The target is a TIGR02444 family protein from the Brucella/Ochrobactrum group.

Target sequence: MDDIERHSALWSFMLQLYAKPGIPAALLSLQDNYAIDVPFYLAVLHAVTTDRYVTAKALSALYAEIQEWREEVVIPLRIVRKTLKVHAWATRFENTGAFRETIKSAELNAERIEVDVLEKLIPIYFSVDSIDDKPNILAVSLMFLNVFGFPALDQLPADAEFVARTLASNH

Starting minibinder: MSAREQVIEVLDEMYEAADSPEEKARILEIKEAFLKSDDPQEFFFRYADYLAGYPADVMYRFYYAIRDAADD

Predicted structure:
Amino acid sequence: MDDIERHSALWSFMLQLYAKPGIPAALLSLQDNYAIDVPFYLAVLHAVTTDRYVTAKALSALYAEIQEWREEVVIPLRIVRKTLKVHAWATRFENTGAFRETIKSAELNAERIEVDVLEKLIPIYFSVDSIDDKPNILAVSLMFLNVFGFPALDQLPADAEFVARTLASNH
Amino acid sequence: MSAREQVIEVLDEMYEAADSPEEKARILEIKEAFLKSDDPQEFFFRYADYLAGYPADVMYRFYYAIRDAADD
Repeated sequence: MDDIERHSALWSFMLQLYAKPGIPAALLSLQDNYAIDVPFYLAVLHAVTTDRYVTAKALSALYAEIQEWREEVVIPLRIVRKTLKVHAWATRFENTGAFRETIKSAELNAERIEVDVLEKLIPIYFSVDSIDDKPNILAVSLMFLNVFGFPALDQLPADAEFVARTLASNH
Repeated sequence: MSAREQVIEVLDEMYEAADSPEEKARILEIKEAFLKSDDPQEFFFRYADYLAGYPADVMYRFYYAIRDAADD
């Protein structure tokens, strides 16, 4: 079925979360301080809120599916967008602003592709057939940071705890 | 196109696609609230649950608008 009539629980989740006070600032801080891929992080947290079992191995394998797209397409577009905001030509030549808007649109379309792919892949990598404890969102948030660059962390940073506790209180 | 203009465009498209006078009236109410809003974050928080009931393409465009306002 085509995207025209498709409802997406993941996109709804991301919009609803991003609309909450303090959440955009916390996610930006996590991106800046821990190099978090925010769309990927939110997709993983959504999986937890829908009772999917998340393991460190599955998390790494899922990221590997989208890693080249992010590194080779999304991030380069983001760099161009940020460069165009402060480039010397931006204050001298008006049409650079319109070009920056085109780049912003391309970057976000590339993120949309990443998110749509994640929504399809998550059921393959994160099972609902938990035999044991359902992973809690605080534990998965820490696991995420441990897997993606910070294996020595034993406590959630304040911004990650804030996001996780906000999600824990909403269901 | 600016984040504000994109929100208005999406709301207008929702209005045209709506099948009932009740839904059209609700969308106009939301658009009027958006146009008067001094705080886009508070606007999105107020209406997020209603907006989240729409198809993925609508959600992506609203998510983009919130992200753009927060990042710029």

Nothing here is measured in a lab: structures and outcomes alike are computer predictions.

Does the D57E, R67K, A70R variant retain less affinity than the starting design? Binder Asp57 and Arg67 form salt bridges with target Arg112 and Glu111, respectively, while Ala70 grazes target Pro24. Yes, it is predicted to retain far less, with no reliable placement on the target. Both charges survive, so side-chain geometry or the added arginine may be responsible.

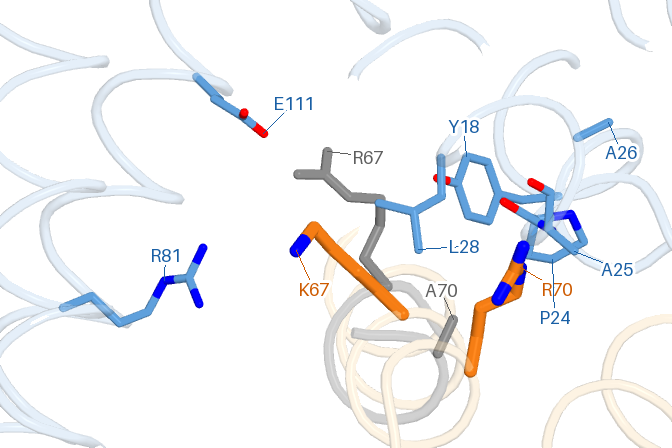
R67K and A70R overlaid on the earlier pose, old side chains gray and new orange, with target residues including Tyr18, Pro24 and Glu111 in blue. Dashes in these pictures mark polar contacts in a single prediction; the text follows the consensus of the predictions, so the two can differ.

Would A52L tighten or loosen the grip? Ala52, on the binder's third helix, rests against target Ser12 and Gln16, its backbone hydrogen-bonding to that serine. The modelled grip loosens sharply, perhaps because leucine is too bulky here.

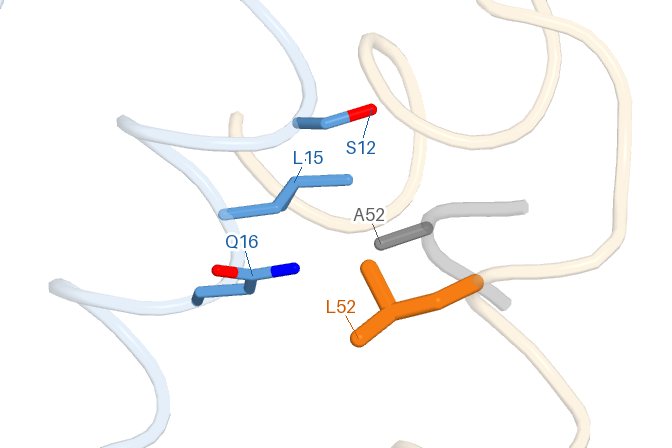
A52L beside target Ser12, Leu15 and Gln16.

Do Q41V, A52T and M59W damage the interface? Binder Gln41 hydrogen-bonds to the target backbone from Tyr18 to Lys20, Ala52 meets target Ser12, and Met59 touches target Trp11, Ser12 and Leu15. Yes, predicted binding suffers badly. Valine cannot make glutamine's hydrogen bonds, and the other edits may cause crowding.

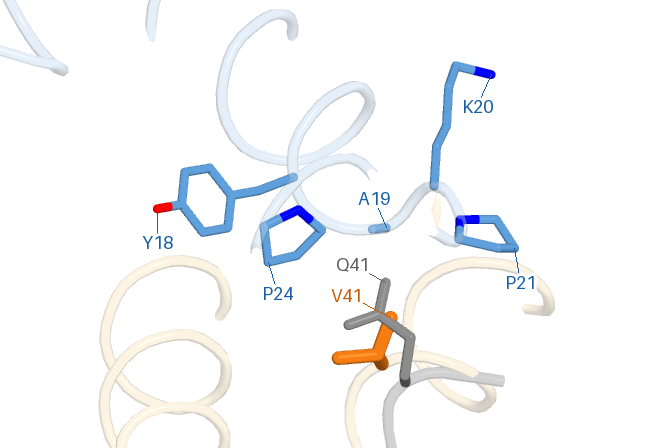
Q41V on the earlier pose, near target Tyr18, Ala19 and Lys20.

Do Y63F, Y64K and I66N cost affinity? On the binder's fourth helix, Tyr63 contacts target Trp11, Met14 and Tyr18, Tyr64 meets target Leu108, and Ile66 touches target Tyr18. Yes, computed affinity plunges. Lysine and asparagine probably suit this greasy surface poorly.

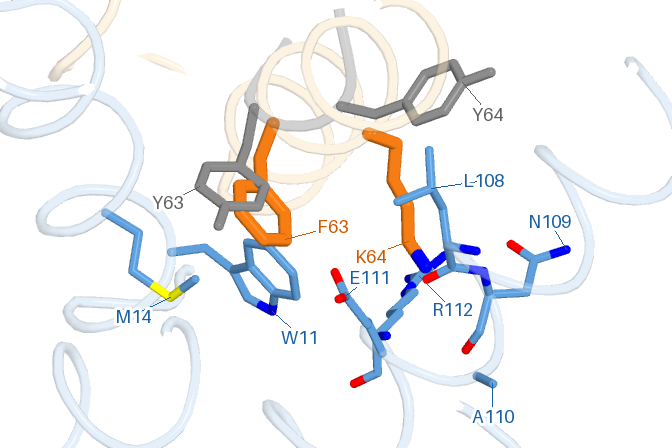
Y63F and Y64K on the earlier pose, near target Trp11, Met14 and Leu108.

Would G53A, Y64F and I66P strengthen or weaken the hold? Binder Gly53's backbone hydrogen-bonds to target His7, while Tyr64 and Ile66 lean on target Leu108 and Tyr18. The predicted hold weakens greatly. A proline within a helix is the obvious suspect, though it is not tested alone.

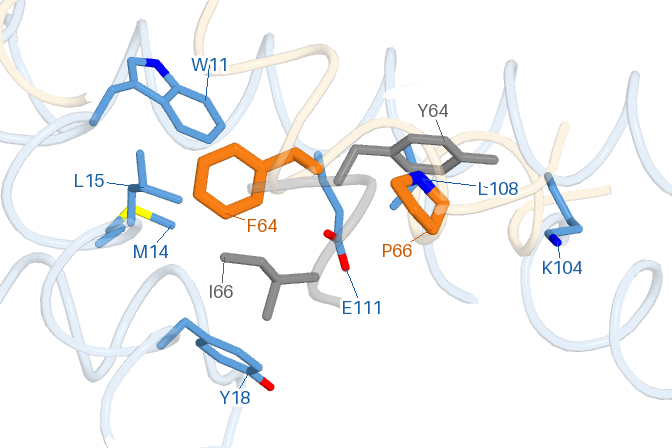
Y64F and I66P on the earlier pose, near target Tyr18 and Leu108.

Does D72W harm the interface? Asp72, the binder's last residue, forms salt bridges with target Lys85 and Arg100. Yes, binding is expected to suffer heavily, plausibly because tryptophan offers this positive patch no opposite charge.

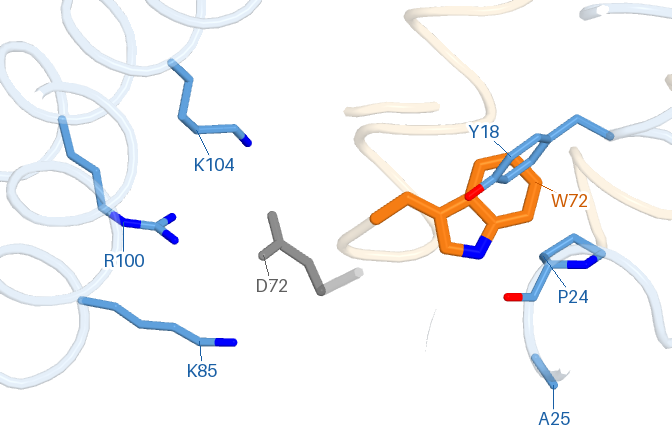
D72W on the earlier pose, with target Lys85 and Arg100.

Does the I66L variant retain less affinity than the starting design, still the best design so far? Binder Ile66 lies against target Tyr18. No, it is predicted to hold far more, and the edit is kept. Leu66 reaches target Ala19 as well as Tyr18, suggesting that leucine's branching fits better, even though binder Gln41 gives up some hydrogen bonding.

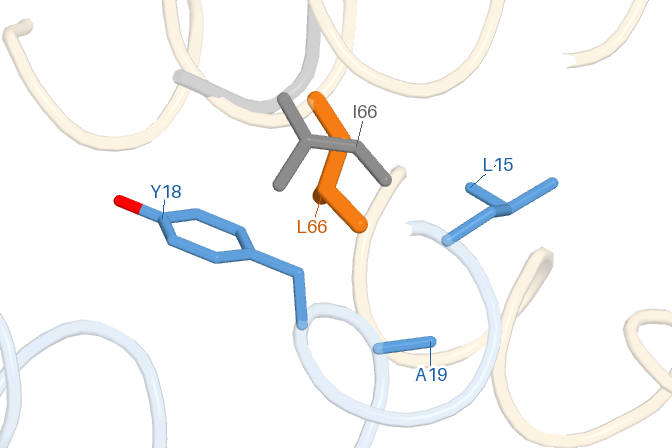
I66L beside target Leu15, Tyr18 and Ala19.

Would Y60F, L66M and A70N tighten or loosen this new grip? Binder Tyr60 hydrogen-bonds to target Arg6 and Asp116 and touches target Trp11 and Arg112. Binder Leu66 covers target Tyr18 and Ala19, while Ala70 has no steady partner. Likely neither: predicted binding is about the same, so the edits are dropped. Phe60 loses the hydrogen bonds but keeps those neighbours, Met66 adds target Leu15, and Asn70 reaches target Pro24. Gains and losses may cancel.

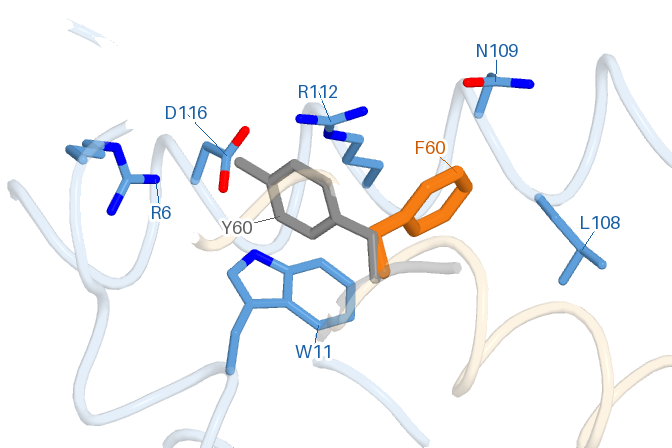
Y60F among target Arg6, Trp11, Arg112 and Asp116.

Is the interface damaged by Q41I, A48Y and Y60Q? Binder Gln41 hydrogen-bonds to target Lys20's backbone, Ala48 touches target Gln16, and Tyr60 lies against target Trp11 and Arg112. Yes, modelled binding deteriorates severely. Lost hydrogen bonding at position 41 or crowding at 48 could contribute.

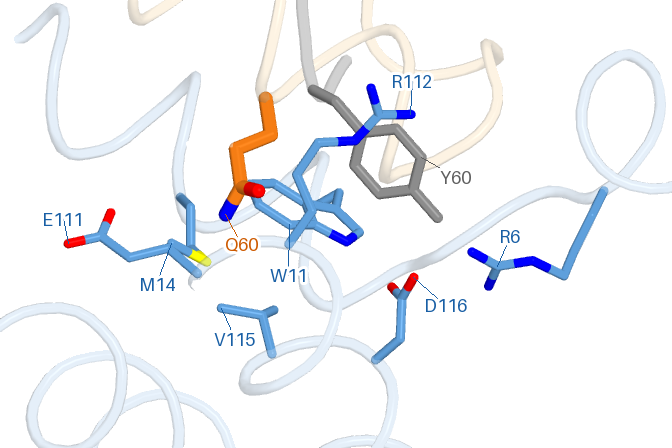
Y60Q on the earlier pose, near target Trp11, Arg112 and Asp116.

Does affinity fall with L66F, R67E and D68S? Binder Leu66 meets target Tyr18 and Ala19, while Arg67 and Asp68 pair with target Glu111 and Lys104. Yes, predicted affinity falls steeply. The new side chains cannot preserve either salt bridge, and phenylalanine may be too large.

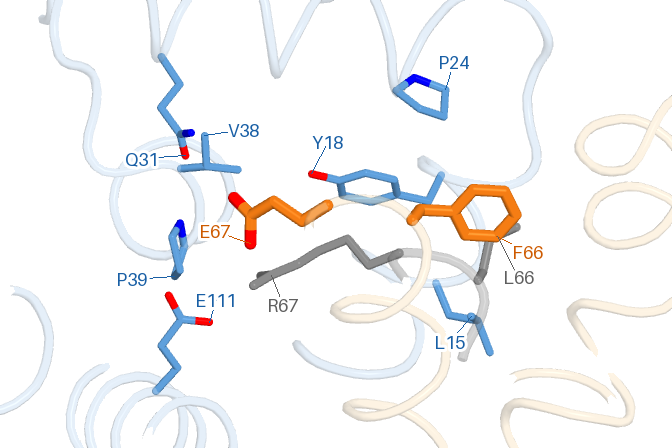
R67E and L66F near target Leu15, Tyr18 and Glu111.

Would R67D alone firm up or slacken the hold? Besides pairing with target Glu111, binder Arg67 touches target Tyr18 and sits near the target's like-charged Arg78. The computed hold slackens drastically. Arginine's reach and salt bridge apparently outweigh any repulsion.

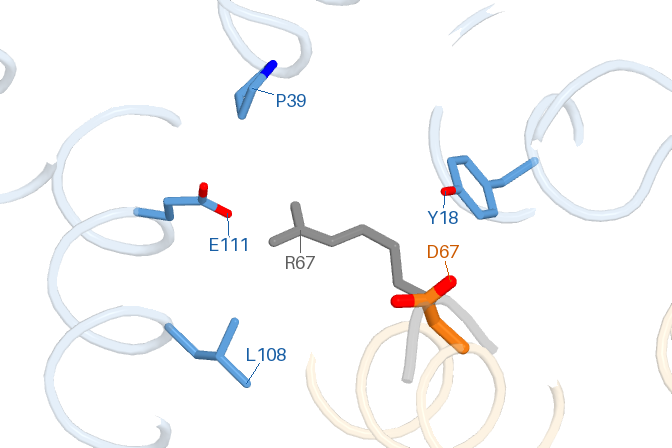
R67D on the earlier pose, near target Tyr18 and Glu111.

Does A48L hurt the interface? Binder Ala48 sits against target Gln16. Yes, predicted binding is far worse. As at position 52, one turn along the helix, there seems to be little room for leucine.

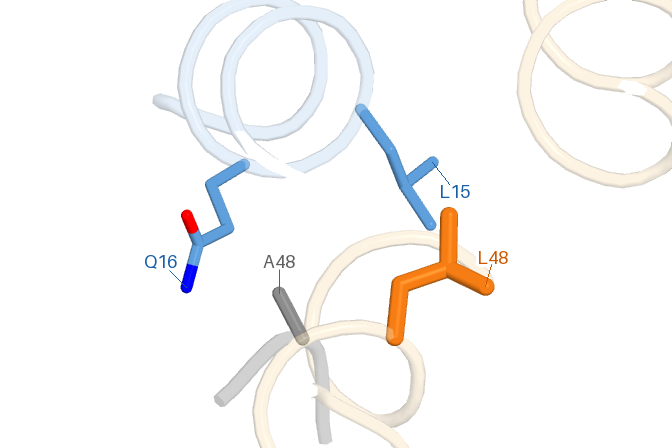
A48L on the earlier pose, beside target Leu15 and Gln16.

Does the Y60A, Y64I, D71L variant keep less affinity than the best design so far? Binder Tyr60 hydrogen-bonds to target Arg6 and Asp116, Tyr64 hydrogen-bonds to target Glu111 and touches target Trp11 and Leu108, and Asp71 makes no lasting contact. No, predicted affinity is far higher, and all three edits join I66L.

Ala60 still touches target Trp11 and Arg112, and Ile64 meets target Leu108 and Arg112. Leu71 settles against target Arg81, Lys104 and Leu108, its backbone hydrogen-bonding to that lysine. Trimming the tyrosines may help the helix seat while leucine extends the nonpolar contact, but their shares cannot be separated.

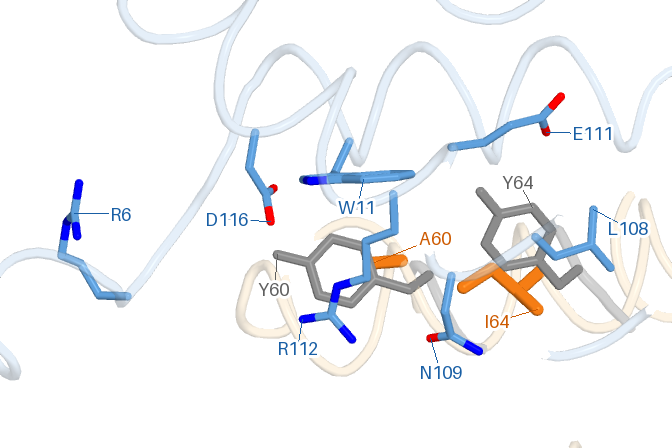
Y60A and Y64I near target Trp11, Leu108 and Arg112.

Would A56H, L66W and D72Q tighten or loosen the grip? Binder Ala56 brushes target Arg6 through Ser8 and Trp11, Leu66 covers target Tyr18 and Ala19, and Asp72 pairs with target Lys85. They loosen the modelled grip greatly. The added rings may not fit, and glutamine cannot keep the salt bridge.

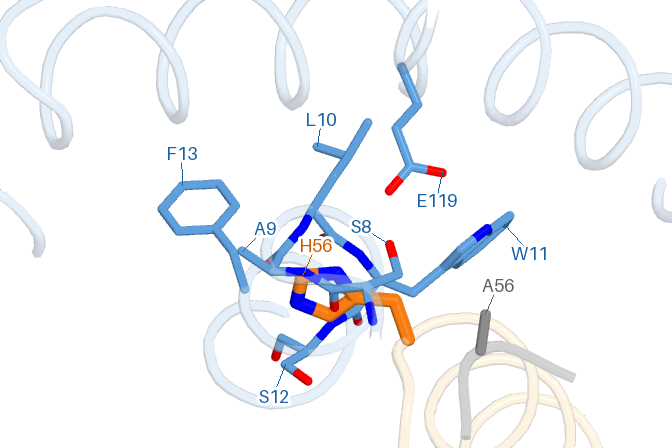
A56H on the earlier pose, near target Ser8, Trp11 and Ser12.

Do D19K, Y54Q and M59T damage the interface? In the binder's loops, Asp19 has no steady target contact and Tyr54 skims target His7, while helical Met59 touches target Trp11, Ser12 and Leu15. No, binding is predicted to benefit, and all three carry forward. Thr59 keeps target Trp11 and Leu15, and binder Ala52 regains packing against target Ser12. Lys19 and Gln54 gain nothing. The shorter threonine may ease the fit, but the contacts do not clearly explain the improvement.

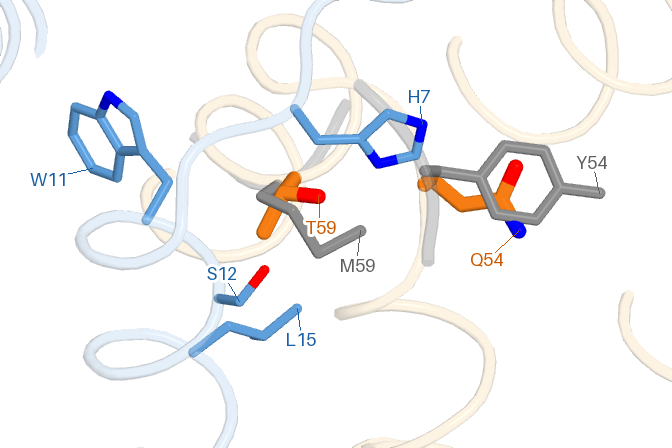
M59T and Y54Q near target His7, Trp11 and Leu15.

Is less affinity retained with G53A, A56P and R67S? The backbones of binder Gly53 and Ala56 hydrogen-bond to target His7 and Arg6, and Arg67 pairs with target Glu111. Yes, far less is predicted. Serine forfeits the salt bridge, and the other edits may disturb the backbone contacts.

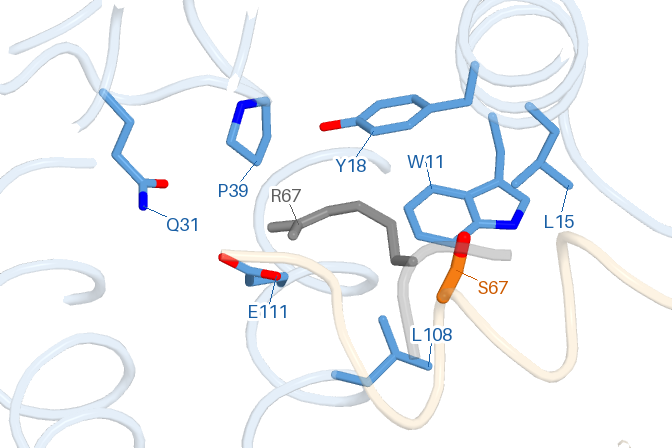
R67S near target Tyr18, Leu108 and Glu111.

The overall best design carries D19K, Y54Q, M59T, Y60A, Y64I, I66L and D71L. Its interface is confidently modelled, and it is predicted to bind far better than the start.

Final sequence: MSAREQVIEVLDEMYEAAKSPEEKARILEIKEAFLKSDDPQEFFFRYADYLAGQPADVTARFYIALRDAALD

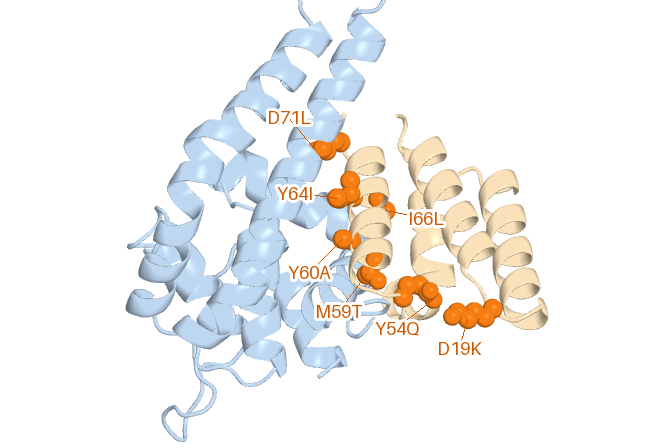
The final complex, target pale blue and binder pale orange, with side chains changed from the start as orange spheres.

The predictions favor a binder whose fourth helix lays mostly nonpolar side chains across target Trp11, Leu15, Tyr18 and Leu108. Leucine at 66 is the one gain shown in isolation. Ala60, Ile64 and Leu71 are favored as a group, with Thr59, Phe62 and Tyr63 completing the face. Around it, the favored design matches charges: binder Asp57, Arg67, Asp68 and Asp72 meet target Arg112, Glu111, Lys104 and Lys85, respectively, with the best evidence for positions 67 and 72. It also keeps Gln41's hydrogen bonds and small residues at 48, 52, 53 and 56.

The predictions argue against leucine's bulk at 48 or 52, a negative charge at 67, and trading Asp72 for tryptophan. Prolines in the fourth helix and large rings at 66 also look risky, though they appear only alongside other edits.